# Side-chain changes in a minibinder against DinB

A phenylalanine on a loop of the damage-inducible protein DinB, from Bacillaceae, lies against the middle helix of an 88-residue minibinder. The structures and binding outcomes described here all come from computation, with nothing measured.

Target sequence: MSKIEEIHEGWLRHRLVLQELLETIDNNHINFKPWEGAYSMGSLAVHIATSTDMFVKSVKNGVFTPPAANQFETMEDVRDIVQRLTEVTKEELGSLSHSQLLEKIEINRFYVPGSLWISNAADHEIHHKGQLFTYARMVGVEKVPFFIKQPSKKQ

Starting binder: QTLLEELEEEMRRLLAKAERLLARGERRGGFDPGDDDDEMAEAEEVLLEMQKVRFMVDFDSGEPDVVEVAREVDDAIERMRRVLAASR

Predicted structure:
């Protein structure tokens, strides 16, 4: 399995758990913040998906590509945004060429290969997903999914 | 000078530019694409630069002063997007 295929599979195994976690969160918690200045529940979830979208599109395009606006009012809107961006990222990440992964891209004075930006996107998503598990616990969710999907069984 | 101090300084610089553009753009309901000093092109550039620097800041891991400036940048980004959309 190539390095990009390993990253793609690992990312998806975490993203699927994010989607499951979001199903556990009632709409009345969308504005929950553990402290002043923190992301709210809804904004944290959207941030995860839009940040990964930005990283992948920037590598695909060879230039910083800002995320589109994603307005939401309800947790259903949040789940819909995350679902839509999950499908987009699955397709775009799987379409990246070897040269796109090797080519260095500058984002805010960091000039590194596309593959490192993709790895950073995956790490950033895992980091924030961990925060979101904590948010869910703080608002009373008792049953949360395991932190990562099991890999496909050997065929 | 630390990375966070550099990011804060850059955000404040971009905010000053954005507020000058917004002072006219919000009043008129759009940016002027004029021939010479293309206000719309400047607004698009400032918006892009704000989005770049904002990406490097994370509310839950930043210093209080940096987080405060980042909130102002988020507000400016939204306002710039809205006026740019009205300009098209």
């Amino acid at each position: 399995m190539s390095k990009i295929e390993e990253i793609h599979e690992g990312w998806l195994r975490h993203r699927l758990v994010l989607q499951e976690l979001l199903e556990t969160i009632d709409n009345n918690h969308i504005n929950f913040k553990p402290w002043e200045g923190a992301y709210s529940m809804g904004s944290l979830a959207v941030h995860i998906a839009t940040s990964t979208d930005m990283f992948v599109k920037s590598v695909k395009n060879g230039v910083f590509t800002p995320p589109a606006a994603n307005q939401f009012e309800t947790m259903e809107d949040v789940r819909d945004i995350v679902q839509r961006l999950t499908e987009v990222t699955k397709e775009e990440l799987g379409s990246l060429s070897h040269s796109q992964l090797l080519e260095k891209i500058e984002i805010n004075r960091f000039y590194v290969p596309g593959s490192l930006w993709i790895s950073n996107a995956a790490d950033h998503e895992i980091h924030h997903k961990g925060q979101l598990f904590t948010y869910a616990r703080m608002v009373g969710v008792e049953k949360v999914p395991f932190f990562i999907k099991q890999p496909s069984k050997k065929q | 000078q630390t990375l966070l101090e550099e990011l804060e300084e850059e955000m404040r610089r971009l905010l000053a530019k954005a507020e000058r553009l917004l002072a006219r753009g919000e009043r008129r309901g759009g940016f002027d694409p004029g021939d010479d000093d293309d206000e719309m092109a400047e607004a698009e550039e400032v918006l892009l630069e704000m989005q770049k620097v904002r990406f490097m800041v994370d509310f839950d891991s930043g210093e209080p002063d940096v987080v405060e400036v980042a909130r102002e940048v988020d507000d400016a980004i939204e306002r710039m997007r809205r006026v740019l959309a009205a300009s098209r």

Initially, binder helix 2 meets that residue, F64, and nearby hydrophobic side chains. The following binder loop reaches target W35, Y39, H128 and Q131, while helices 1 and 3 add further contacts. Each trial alters the best binder so far, called the reference.

## 1. D60→Q

The predicted consequence of D60→Q is weakened binding. In the binder's loop, D60 rests against target W35 and hydrogen-bonds to Q131. Glutamine is longer and uncharged, but the variant cannot be placed reliably, so the cause remains unclear. D60 stays.

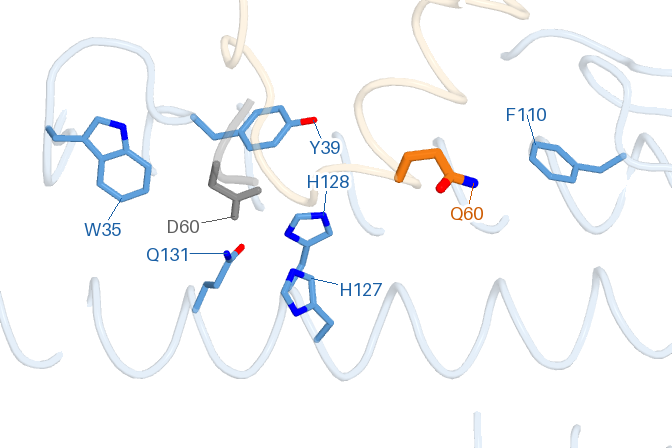
D60→Q overlaid on the earlier pose near target W35 and Q131, with the old side chain gray, the new one orange and target residues blue. Dashes in these pictures mark polar contacts in a single prediction; the text counts only contacts that most of the models share.

## 2. K52→A and F59→I

Together, K52→A and F59→I are expected to improve binding. On helix 2, A52 keeps the lysine's contact with target F64 and adds N108; in the loop, I59 still meets target Y39. Binder E10 and V53 also gain contacts with target N108, and binder R71 with G37. Smaller side chains may permit a closer fit, though neither change is tested alone. Both enter the reference.

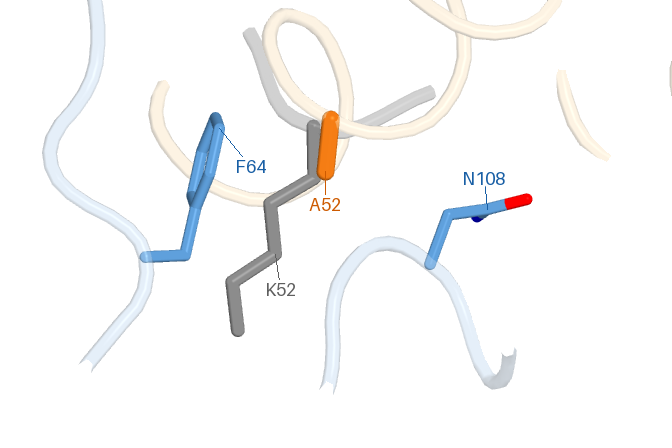
K52→A beside target F64 and N108.

## 3. R54→F and M56→H

If tested, R54→F with M56→H, both on helix 2, should come out behind the reference. Position 54 only grazes target Y39 with either side chain. H56 retains contact with target N108 and F110 and hydrogen-bonds to N108, but binder E10 loses its own bond to that residue. The new bond may merely replace the old, and the pair is dropped.

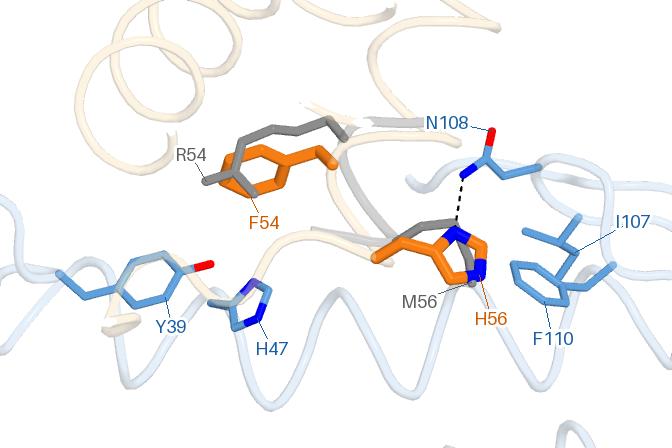
R54→F and M56→H near target Y39, N108 and F110.

## 4. Q51→Y

Q51→Y results in much weaker predicted binding. Q51, on helix 2, lies against target F64 and P66, whereas the tyrosine variant has no dependable binding mode. A rigid ring may be too bulky here, and Q51 is retained.

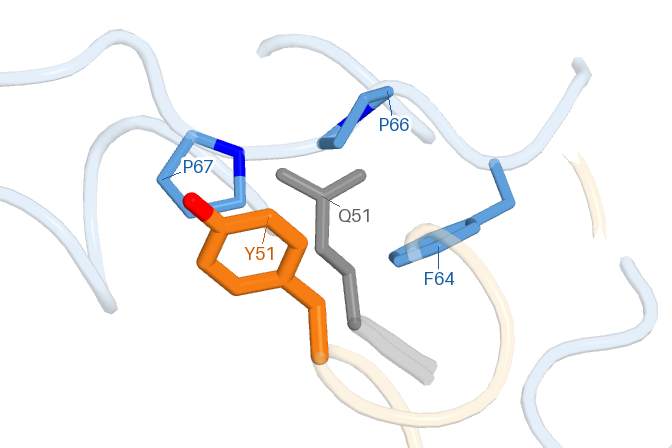
Q51→Y beside target F64, P66 and P67.

## 5. F55→H and M56→I

F55→H with M56→I is expected to weaken binding greatly. In the reference, these helix 2 residues cover target S51, M54 and P67, and N108 and F110, respectively. The variant's placement is uncertain. A polar ring may suit this largely nonpolar surface poorly, but the branched isoleucine could also be responsible. Neither is kept.

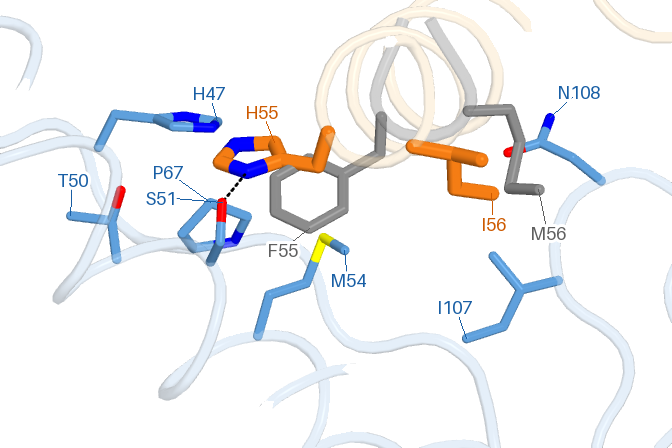
F55→H and M56→I near target M54, P67, I107 and N108.

## 6. E78→S and R81→M

In a test, E78→S with R81→M should fall far behind the reference. On helix 3, E78 only brushes target Q71, while R81 hydrogen-bonds to the backbone of target P67 and leans on A69. Methionine cannot donate that bond, which may explain why no convincing complex emerges, although the serine's share is unknown. Both are discarded.

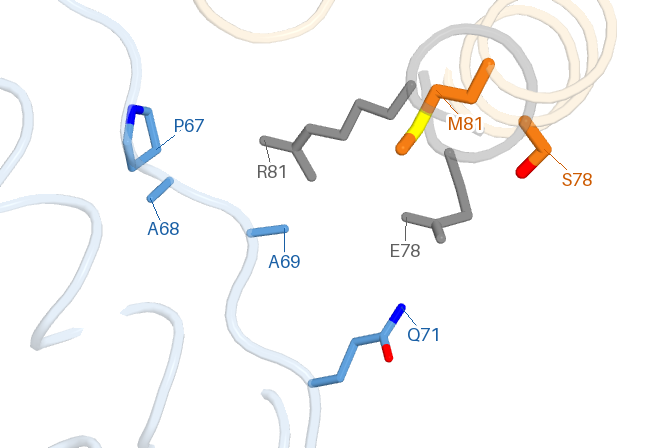
E78→S and R81→M near target P67, A69 and Q71.

## 7. L7→I

The computed effect of L7→I is weaker binding. L7, on helix 1, has only marginal contact with target N108, yet its isomer leaves the binder without a reliable position. The contacts do not explain this result, and leucine stays.

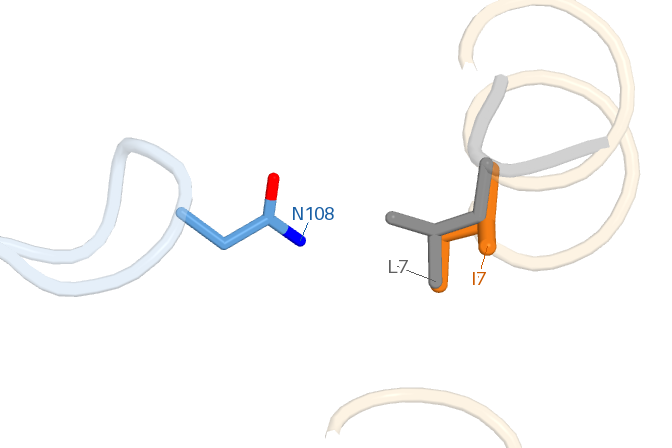
L7→I near target N108.

## 8. D58→R and E78→S

D58→R with E78→S is expected to reduce binding. Loop residue 58 trades faint contacts with target H127 and H128 for equally faint ones with Y39 and H47, and S78 on helix 3 makes no consistent contact. The binder shifts: I59 leaves target Y39 for target F55 and H124, binder P64 reaches Y39, and D60 loses its hydrogen bond to Q131. The charge reversal may displace the loop, and the pair is not adopted.

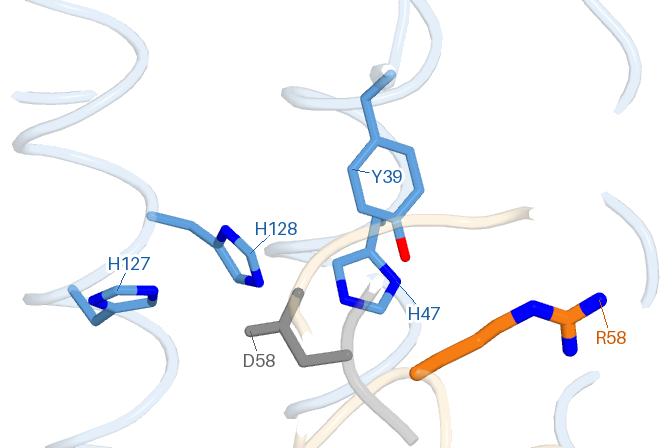
D58→R near target Y39, H47, H127 and H128.

## 9. L48→V

If tested, L48→V should trail the reference. L48 on helix 2 sits against target F64 and P66, and with valine the binding mode becomes uncertain. The shorter side chain may fail to reach those rings, so L48 remains.

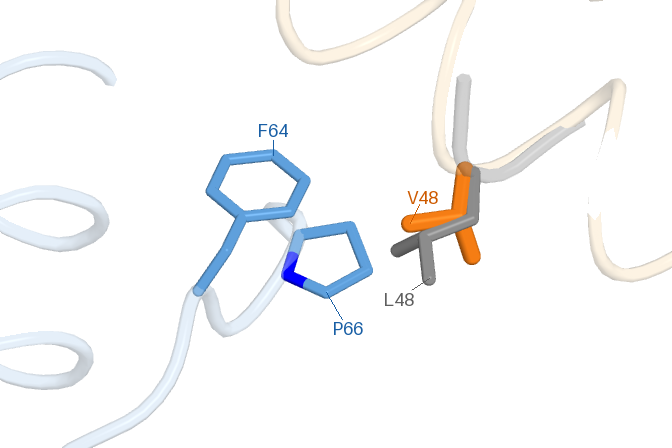
L48→V beside target F64 and P66.

## 10. F55→V

The predicted consequence of F55→V is much stronger binding. This helix 2 position keeps target M54 and exchanges S51 and P67 for the target's F55, F64 and I107. Neighboring binder M56 also gains target W117. A compact nonpolar side chain apparently lets the helix settle into this hydrophobic cluster. V55 joins the reference.

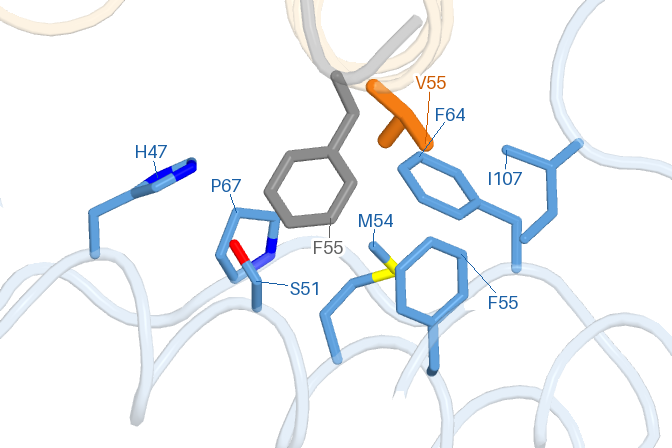
F55→V among target M54, F55, F64 and I107.

## 11. E6→I and L7→F

E6→I with L7→F is expected to weaken binding sharply. On helix 1, E6 forms a salt bridge with target R109, which isoleucine only skims. F7 reaches target F110, but binder L3 loses its contact with that ring. The pair seems to sacrifice a charge interaction while merely swapping hydrophobic partners, and is set aside.

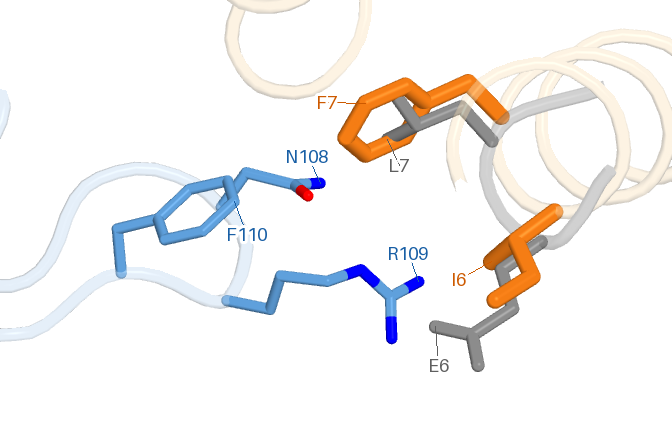
E6→I and L7→F beside target N108, R109 and F110.

## 12. E10→L

A test of E10→L should place it far behind the reference. E10, on helix 1, hydrogen-bonds to target N108 and forms a salt bridge with R109. Leucine can do neither and retains only slight contact with N108. This single change suggests that the carboxylate matters greatly, and E10 stays.

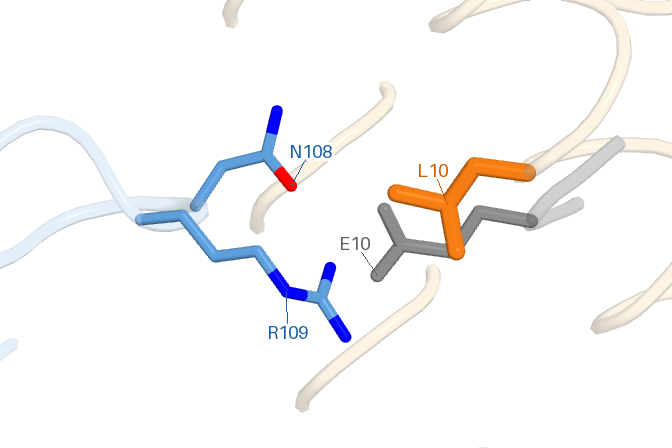
E10→L beside target N108 and R109.

## 13. V53→L and R81→W

V53→L with R81→W gives much weaker predicted binding. V53 on helix 2 adjoins target N108, and R81 on helix 3 bonds to the P67 backbone; the variant has no trustworthy placement. Leucine may crowd N108, or tryptophan may lack the arginine's flexible reach. Their effects cannot be separated, and neither is carried forward.

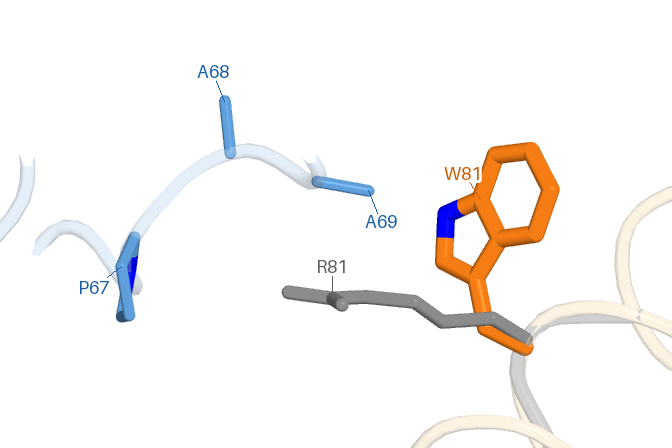
R81→W overlaid on the earlier pose near target P67, A68 and A69.

## 14. V55→I

V55→I is expected to weaken binding. Isoleucine preserves the helix 2 contacts with target M54, F55 and F64 but loses I107. As with phenylalanine, the extra bulk probably prevents the close fit that valine achieves. V55 is retained.

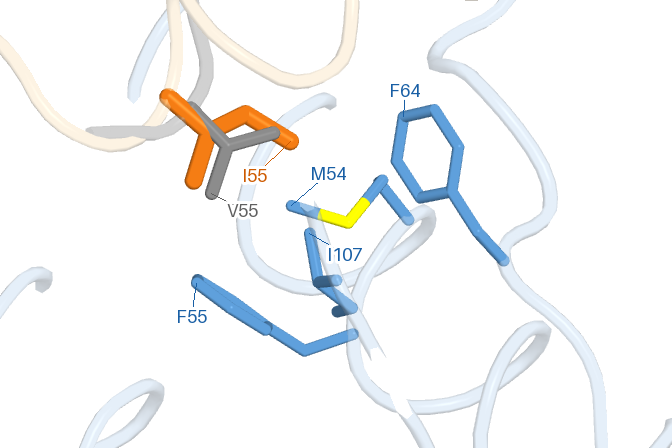
V55→I among target M54, F55, F64 and I107.

## 15. R71→A and E78→Y

If tested, R71→A with E78→Y should come out about level with the reference. On helix 3, alanine gives up the hydrogen bond to the target G37 backbone, and Y78 grazes Q71 as glutamate does. Binder M56 loses target W117, and binder D58 loses a hydrogen bond to H128. The contacts do not show why these losses cost so little. The reference is unchanged.

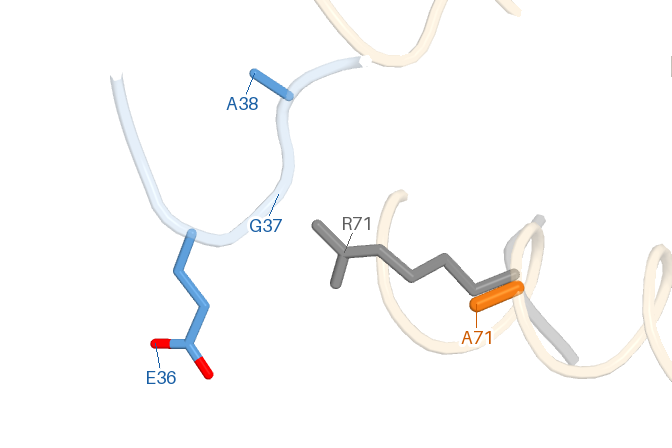
R71→A near target E36, G37 and A38.

## 16. M56→F and D60→Q

The modelled consequence of M56→F with D60→Q is strengthened binding. On helix 2, F56 meets the same target residues as methionine (I107, N108, F110 and W117), and its ring may fill that space better. In the loop, Q60 keeps the Q131 hydrogen bond, adds bonds to target Y135 and the Y39 backbone, and contacts W35. Binder D58 loses its bond to H128.

D60→Q alone is unfavorable in trial 1, so its value may depend on F56 or on the intervening changes. Both changes are kept.

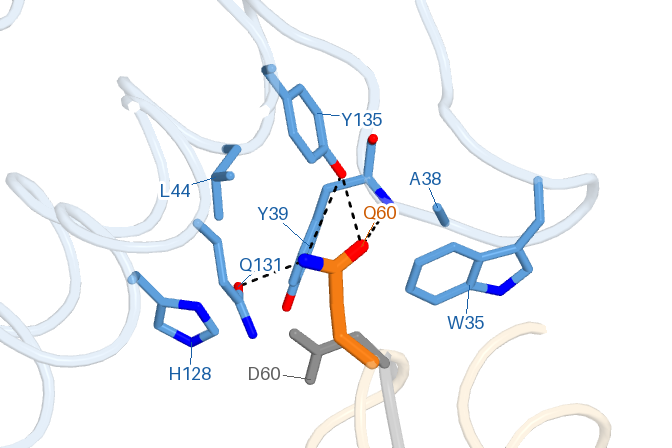
D60→Q among target W35, Y39, Q131 and Y135.

## The resulting design

The best design overall carries K52→A, F55→V, M56→F, F59→I and D60→Q. Its interface is modelled with confidence, and it is predicted to bind far better than the starting binder.

Final binder: QTLLEELEEEMRRLLAKAERLLARGERRGGFDPGDDDDEMAEAEEVLLEMQAVRVFVDIQSGEPDVVEVAREVDDAIERMRRVLAASR

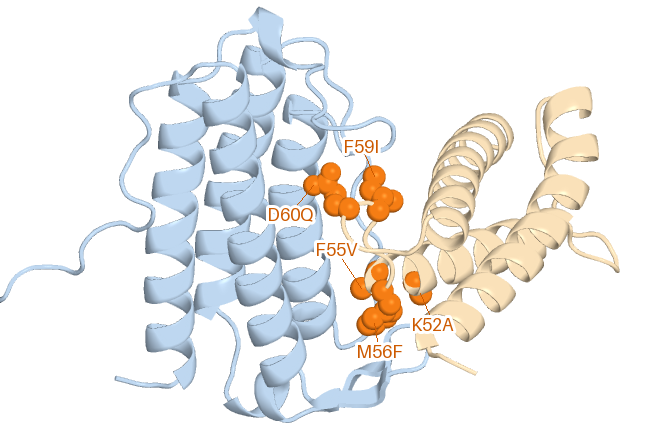
The final complex, with the target pale blue, the binder pale orange and side chains that differ from the start shown as orange spheres.

## What the predictions favor

The predictions favor a closely fitted, largely nonpolar face on binder helix 2. The clearest preference is a compact valine at position 55, against target M54, F55, F64 and I107. Binder L48 and Q51 cover target F64 and P66. A small residue at 52 and an aromatic one at 56 also appear suitable, though each enters as part of a pair.

Polar partners surround this core. The predictions favor an acid at binder position 10, and probably at 6, facing target R109. They also support arginine at 81 for the P67 backbone, though only through paired changes. In the final binder's loop, nonpolar I59 meets target Y39 and the amide of Q60 bonds to Q131 and Y135.

The changes to avoid are extra bulk at binder positions 51 and 55, a shorter side chain at 48, isoleucine at 7 and a hydrophobic replacement for E10. Histidine at 55 or 56 and arginine at 58 are also suspect, with less certainty because each is tried alongside another change.